The target is an amino acid adenylation domain-containing protein from Paenibacillus.

Target sequence, possibly a single domain: DGSIEYLGRIDHQVKIRGYRIELGEVEAQLLTVDGIQKAVVTAWENEDGHKDLCAYIVASESMSLPELRNALQPKLPDYMIPTYVVQLDRFP

Starting nanobody, numbered sequentially: QVQLQESGGGLVQAGGSLRLSCAASGNIDHNYIVGWYRQAPGKEREFVAGIHGRIVIYADSVKGRFTISRDNAKNTVYLQMNSLKPEDTAVYYCAAYDPLTGKYYWGQGTQVTVSS

Modelled complex:
Amino acid sequence: DGSIEYLGRIDHQVKIRGYRIELGEVEAQLLTVDGIQKAVVTAWENEDGHKDLCAYIVASESMSLPELRNALQPKLPDYMIPTYVVQLDRFP
Amino acid sequence: QVQLQESGGGLVQAGGSLRLSCAASGNIDHNYIVGWYRQAPGKEREFVAGIHGRIVIYADSVKGRFTISRDNAKNTVYLQMNSLKPEDTAVYYCAAYDPLTGKYYWGQGTQVTVSS
């Protein structure tokens, strides 16, 4: 398993498309999803210069983005659901 | 296209240190996710450390001993390995992921051997 450290930030709040998002809340909800053992969420700047949420996970099974979004939809507003997911323990 | 070249491996006594480098031949900007993986003989490849922008992530087994960092000017990612243990012995691979294209890139690996 991995533990998670942030560099350059003290808090876990970001602004994405006008919303103020607590990254820790997204991380906490990810950890309630069956199979997810570790989760880190950050803002990721795409090619347009806009920011999206990216989740880094360690999970017991492969986890697709649609599966993750389905699990999070009842728990989080749509704007807090990660746009990207990277499963670190299963790099292809 | 991105090509990755690891260097810095070698033989070191337990408790020692090594610094691995992963030099990229193509442009890897702050949007790429770059990581270190390792594979010991007879074992599956496992995640060691990763970096994306300012975010760093470590496997529990290396937390507090290893530090990942990036020098964008040199297009290079480093893994500083301190307090090395025999169980850190493995081939270490650098990998990069471009989230815009979905492509993964792997280096050839560098051997790290920690003697007791």

All structures and binding outcomes here were computed from predicted interfaces, and none was measured.

## Mutant 1

With H52R+Y104F, predicted binding weakened. In the starting design, H52 in the binder's CDR2 had both stacked against and hydrogen-bonded to target W44 and Y56, while Y104 in CDR3 lay against target F91 and P92. The mutant could not be placed reliably. Replacing a compact ring with a long, charged arginine was the more drastic change, but the two effects could not be separated.

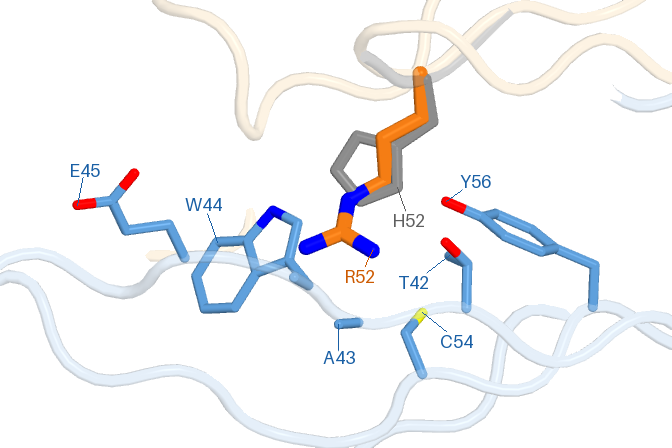
H52R laid onto the earlier pose near target W44 and Y56, with the old side chain gray, the new one orange and target residues blue. Here and below, any dashes link polar atoms that lie close in one sampled model; a bond that most other predictions lack is treated as absent in the text.

## Mutant 2

Given H52Y+R54W, the model expected diminished binding. Again no trustworthy pose emerged. Binder R54, also in CDR2, had no stable contact to lose, so suspicion fell on exchanging histidine for the longer tyrosine beside target W44 and Y56, although the added tryptophan could also have interfered.

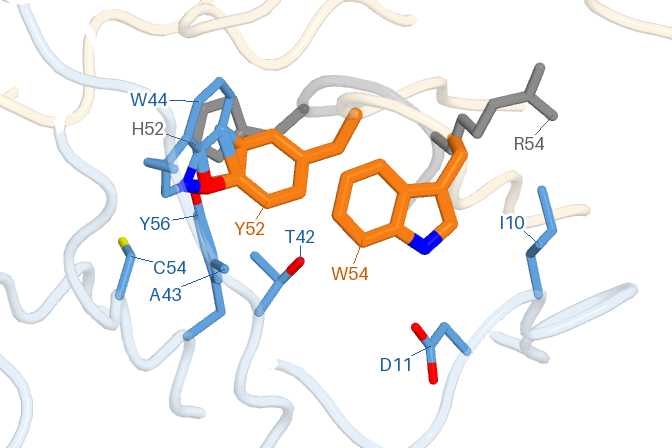
H52Y+R54W near target I10, W44 and Y56.

## Mutant 3

I'd call H30Y+Y104G about neutral for predicted binding. In CDR1, H30 had only grazed target E45, whereas tyrosine lay against target W44, N46 and E47. Glycine gave up the contacts of Y104 with target F91 and P92. The pose shifted, binder Y97 reached P92, and binder D60 lost its salt bridge to target K38. Gains and losses may have cancelled, and the starting sequence remained the working design.

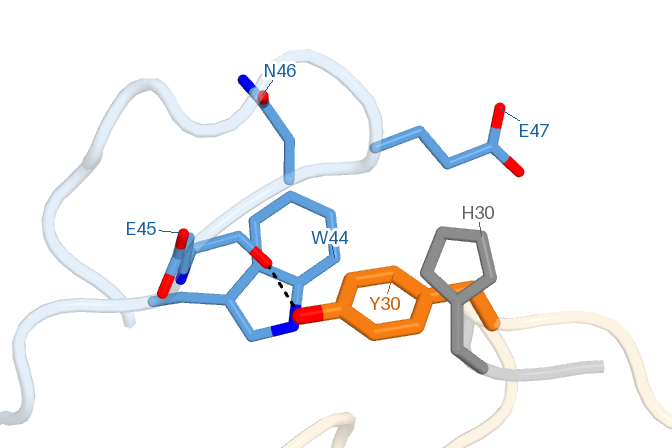
H30Y near target W44, N46 and E47, with the old binder laid onto the new pose.

## Mutant 4

With R54M+A96R, predicted binding held roughly steady. M54 gained a backbone hydrogen bond with target L7, an interaction that needs no particular side chain. In CDR3, A96 had brushed target F91, and arginine found no lasting partner. Other contacts were reshuffled, with binder H52 resting against target T42 instead of W44. Neither substitution was kept.

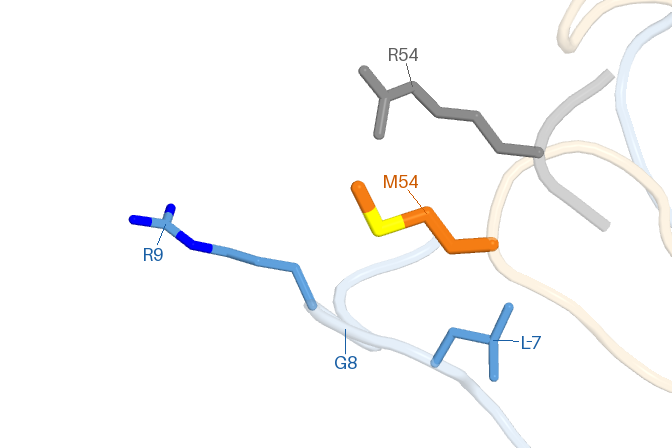
R54M beside target L7, G8 and R9.

## Mutant 5

Given P99I, the model expected improved binding. Proline in CDR3 had touched target W44, and isoleucine kept that contact while also reaching target Y84. A branched hydrocarbon plausibly covered these aromatic strand residues better than the short proline ring. Binder H30 also settled against W44 and hydrogen-bonded to the backbone of target E45. Although binder Y104 left target F91 and binder D29 came near the like-charged target E47, this became the working design.

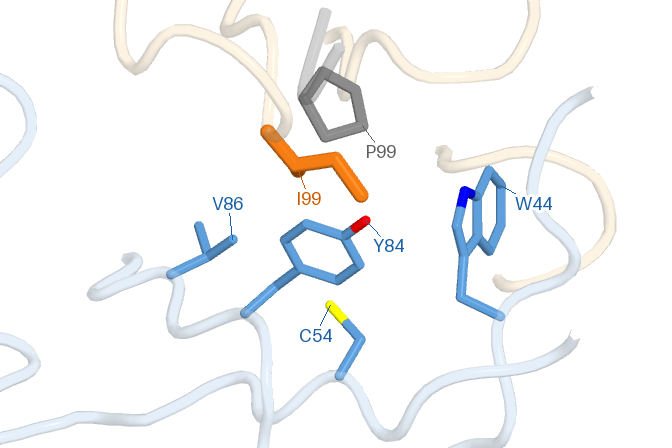
P99I beside target W44 and Y84.

## Mutant 6

I'd call I33F+Y97N a predicted winner. In CDR1, phenylalanine kept the contacts of I33 with target Y56 and V86 and extended to L88, suggesting that this hydrophobic patch had room for a ring. In CDR3, Y97 had covered target V86 and F91, but asparagine only skimmed V86. Binder Y104 regained F91 and hydrogen-bonded to the backbone of target Q87, while binder W106 lost its hold on target P92. Both substitutions were carried forward, their separate contributions unknown.

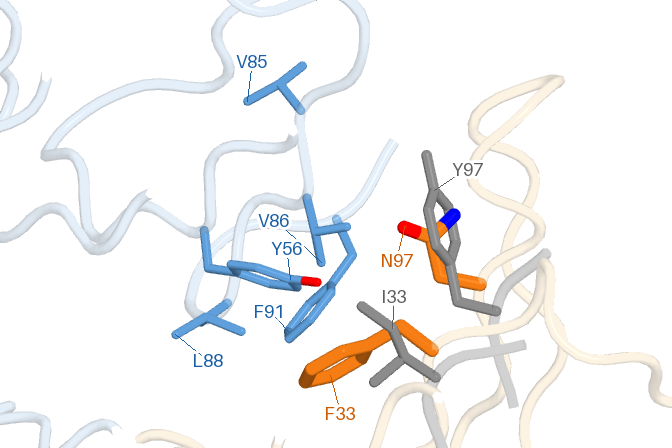
I33F+Y97N near target Y56, V86, L88 and F91.

## Mutant 7

With H30S+I57L, predicted binding stayed about level. Serine traded the ring contacts of H30 with target W44 and E47 for hydrogen bonds to them. In CDR2, I57 had rested on target Y56, and leucine added target Y6, V40 and L88. Binder D60, however, came near target E5, another acid. The broader hydrophobic contact brought no net gain, and the working design stood.

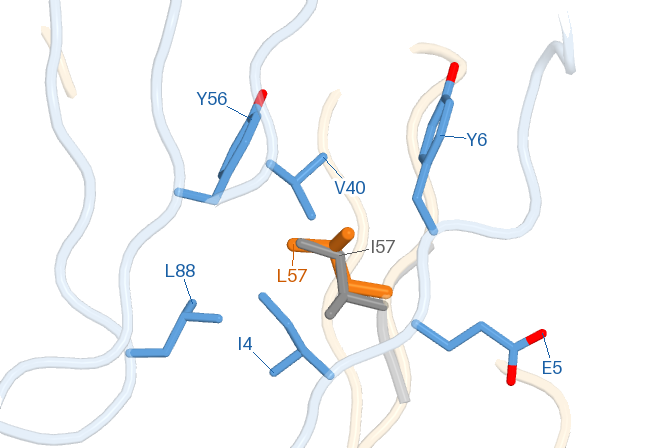
I57L among target Y6, V40, Y56 and L88.

## Mutant 8

Given D29Y+N31L, the model expected weaker binding. Tyrosine removed the potential repulsion between binder D29 and target E47 but made no steady contact itself. N31 had lightly touched target W44 and E47, and leucine only brushed W44. These small changes did not explain the decline, though the two polar CDR1 residues may have helped shape their loop.

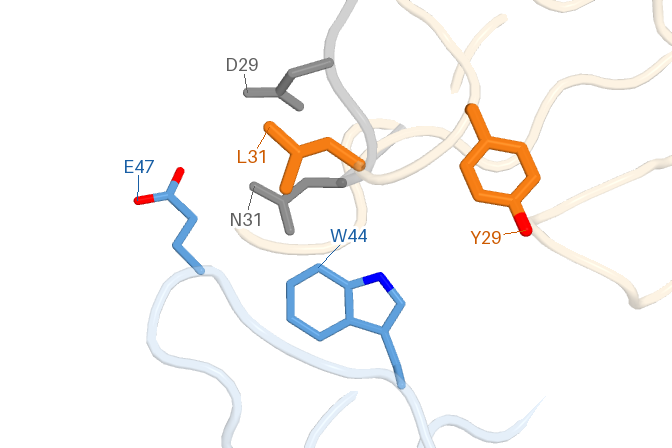
D29Y+N31L near target W44 and E47.

## Mutant 9

I'd call N31M+H52W a heavy loser for predicted binding. No dependable pose was found. Binder N31 had been marginal at the interface, while H52 had nestled against target W44 and Y56 and hydrogen-bonded to Y56. Tryptophan may have been too bulky there, though methionine could have shared the blame.

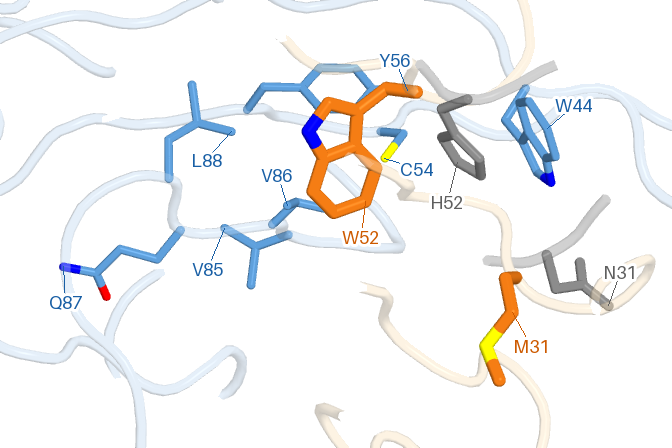
N31M+H52W laid onto the earlier pose near target W44, Y56 and V86.

## Mutant 10

With L100P, predicted binding weakened. Leucine in CDR3 had lain against target Y84, whereas proline touched target W44 instead. A new contact between binder R45 and target F91 did not compensate. Since this substitution stood alone, it showed a preference for leucine over proline, perhaps because leucine reached Y84 and left the backbone less constrained.

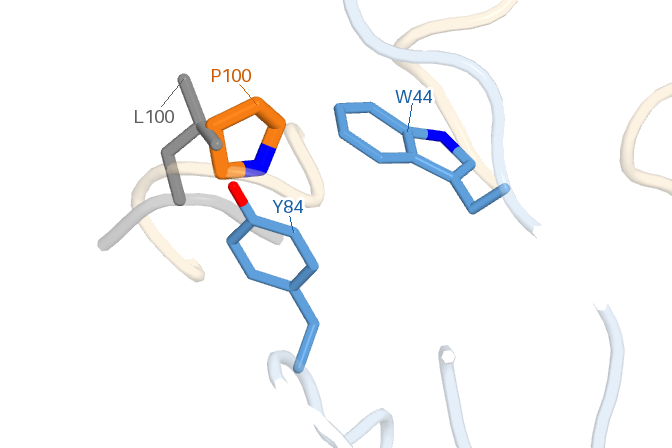
L100P beside target W44 and Y84.

## Mutant 11

Given R54P+Y58F, the model expected essentially unaltered binding. Proline made only glancing contact with target G8 and W44, where arginine had made none that lasted. Binder Y58 had grazed target E5, and F58 formed a backbone hydrogen bond with it while leaning on target L7. This closer approach of CDR2 to the target strand did not earn the pair a place in the working design.

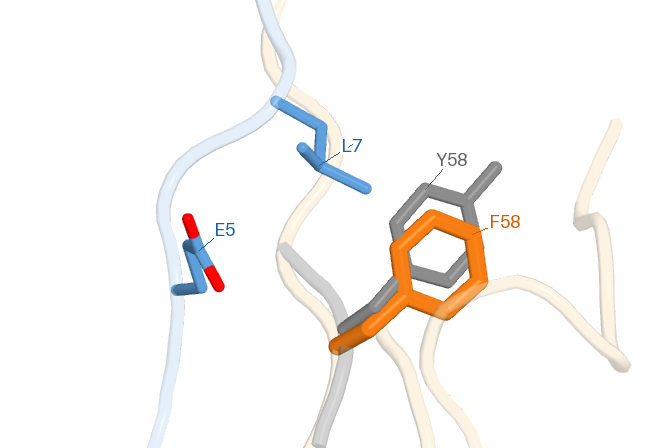
Y58F beside target E5 and L7.

## Mutant 12

I'd call I57L+A59L roughly neutral for predicted binding. L57 kept the contact with target Y56 and added L88, while binder position 59 stayed off the target as either alanine or leucine. As in mutant 7, leucine seemed an acceptable alternative at 57 without being an advance, and neither substitution was adopted.

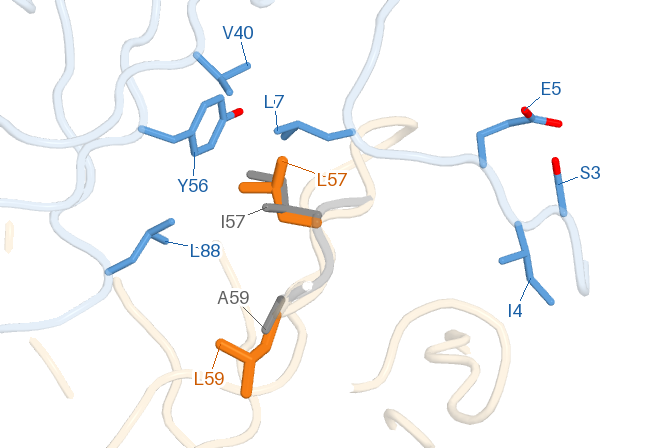
I57L+A59L near target E5, Y56 and L88.

## Mutant 13

With V56M+I57K, predicted binding fell. The binder's V56 had rested on target L7, but methionine only skimmed target I4. K57 kept contact with target Y56 and added V40, placing a charged side chain in largely hydrophobic surroundings without a salt bridge. The pose shifted and binder Y104 lost target F91. Either substitution could have unsettled CDR2.

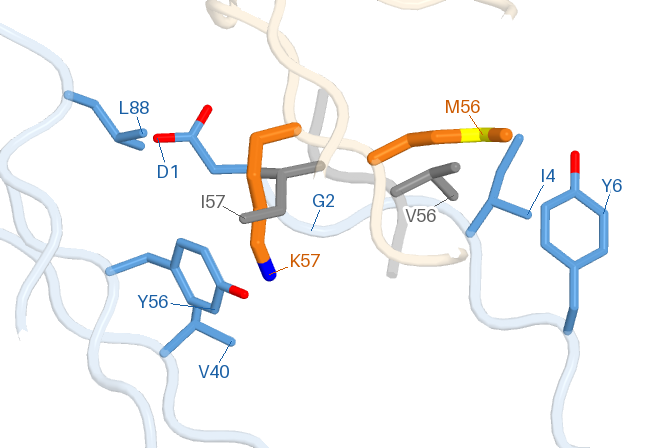
V56M+I57K near target I4, V40 and Y56.

## Mutant 14

Given I57L+L100P, the model expected diminished binding. L57 spread from target Y56 to I4, Y6 and L88. P100 again exchanged target Y84 for W44, and this time binder I99 lost its own contact with W44. Proline was the likelier cause, since it had been unfavorable alone and I57L had appeared in two neutral mutants.

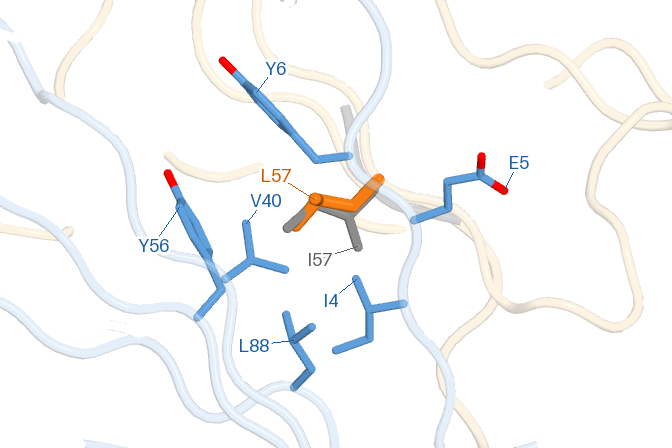
I57L among target I4, Y6, Y56 and L88.

## Mutant 15

I'd call I55L+Y104W a winner for predicted binding. In CDR2, I55 had touched target T42 and Y56, and leucine instead met both Y6 and Y56. In CDR3, tryptophan kept target F91 and gained V86, giving up the tyrosine's contact with P92 and its hydrogen bond to the Q87 backbone. Better hydrophobic fit at either site could have accounted for the gain. Both substitutions entered the working design.

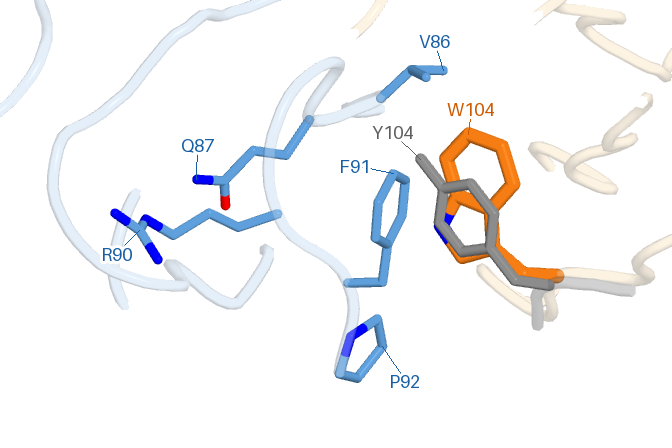
Y104W near target V86, Q87, F91 and P92.

## Mutant 16

With L55N+L100V, predicted binding dropped sharply. Asparagine touched and hydrogen-bonded to target Y6 and T42 but lost the leucine's contact with Y56, and binder I57 lost target L88. V100 still reached target Y84. The new hydrogen bonds may have been poor compensation for hydrophobic cover, since polar groups must shed water to bind, but the shorter valine could also have cost something.

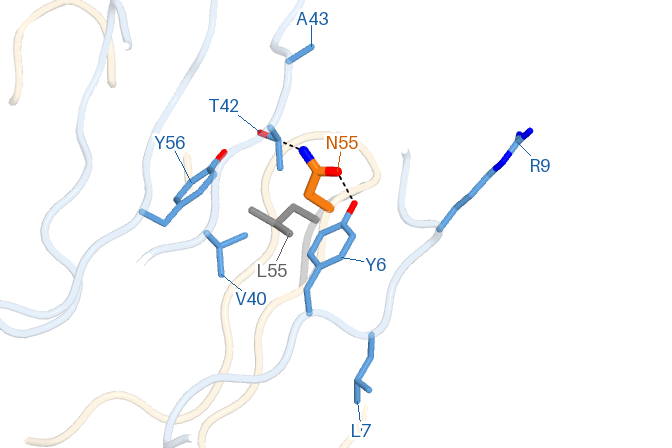
L55N near target Y6, T42 and Y56.

## Mutant 17

Given H52I+L100N, the model expected greatly diminished binding. Isoleucine still touched target Y56 but could not reproduce the histidine's hydrogen bond, and it lost target W44. N100 left target Y84 for W44. Binder F33 also lost target V86, and binder L55 lost target Y56. The disruption thus spread across all three CDRs and could not be assigned to either substitution alone.

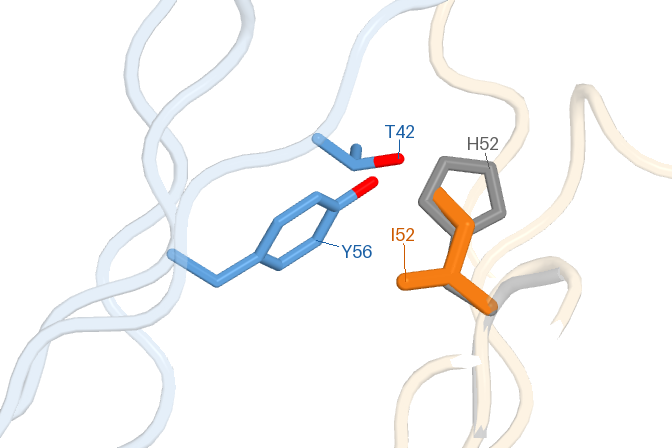
H52I near target T42 and Y56, with the old binder laid onto the new pose.

## The resulting design

The best design was mutant 15, which carried I33F+I55L+Y97N+P99I+Y104W. It had a confidently modelled interface and was predicted to bind far better than the starting nanobody.

Final sequence: QVQLQESGGGLVQAGGSLRLSCAASGNIDHNYFVGWYRQAPGKEREFVAGIHGRLVIYADSVKGRFTISRDNAKNTVYLQMNSLKPEDTAVYYCAANDILTGKWYWGQGTQVTVSS

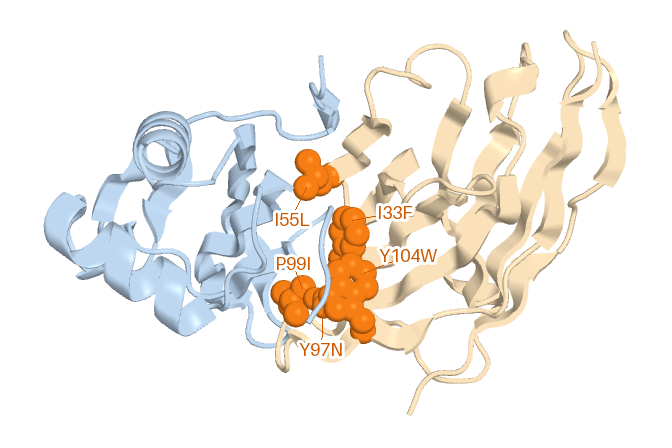
The final complex, with the target pale blue, the binder pale orange and side chains that differ from the start as orange spheres.

## What the target wanted

The predictions favored hydrophobic cover over the target's strand residues Y6, W44, Y56, Y84 and V86 and its loop residues L88 and F91. In the binder, that meant isoleucine at 99 against W44 and Y84, the only gain traced to one substitution, with leucine at 100 beside it. Phenylalanine at 33, leucine at 55 and tryptophan at 104 fitted the same pattern, though each arrived in a pair. Position 57 accepted isoleucine or leucine against target Y56.

Histidine looked worth keeping at binder position 52, where a small ring could touch target W44 and Y56 and hydrogen-bond to Y56. Every mutant replacing it fared worse, although each carried a second substitution. Framework residues Y37, F47 and W106 held target L88 and F91, while the backbones of binder V56, Y58 and D60 hydrogen-bonded to target L7, E5 and S3.

The predictions argued most directly against proline at binder position 100. With less certainty, they disfavored other replacements there, asparagine at 55, lysine at 57, methionine at 56 and greasier residues at 29 and 31. Changes at 30, 54, 58, 59 and 96 offered no evident benefit. Extra contacts often left predicted binding unchanged, and the favored designs extended hydrophobic cover while keeping H52 and L100 in place.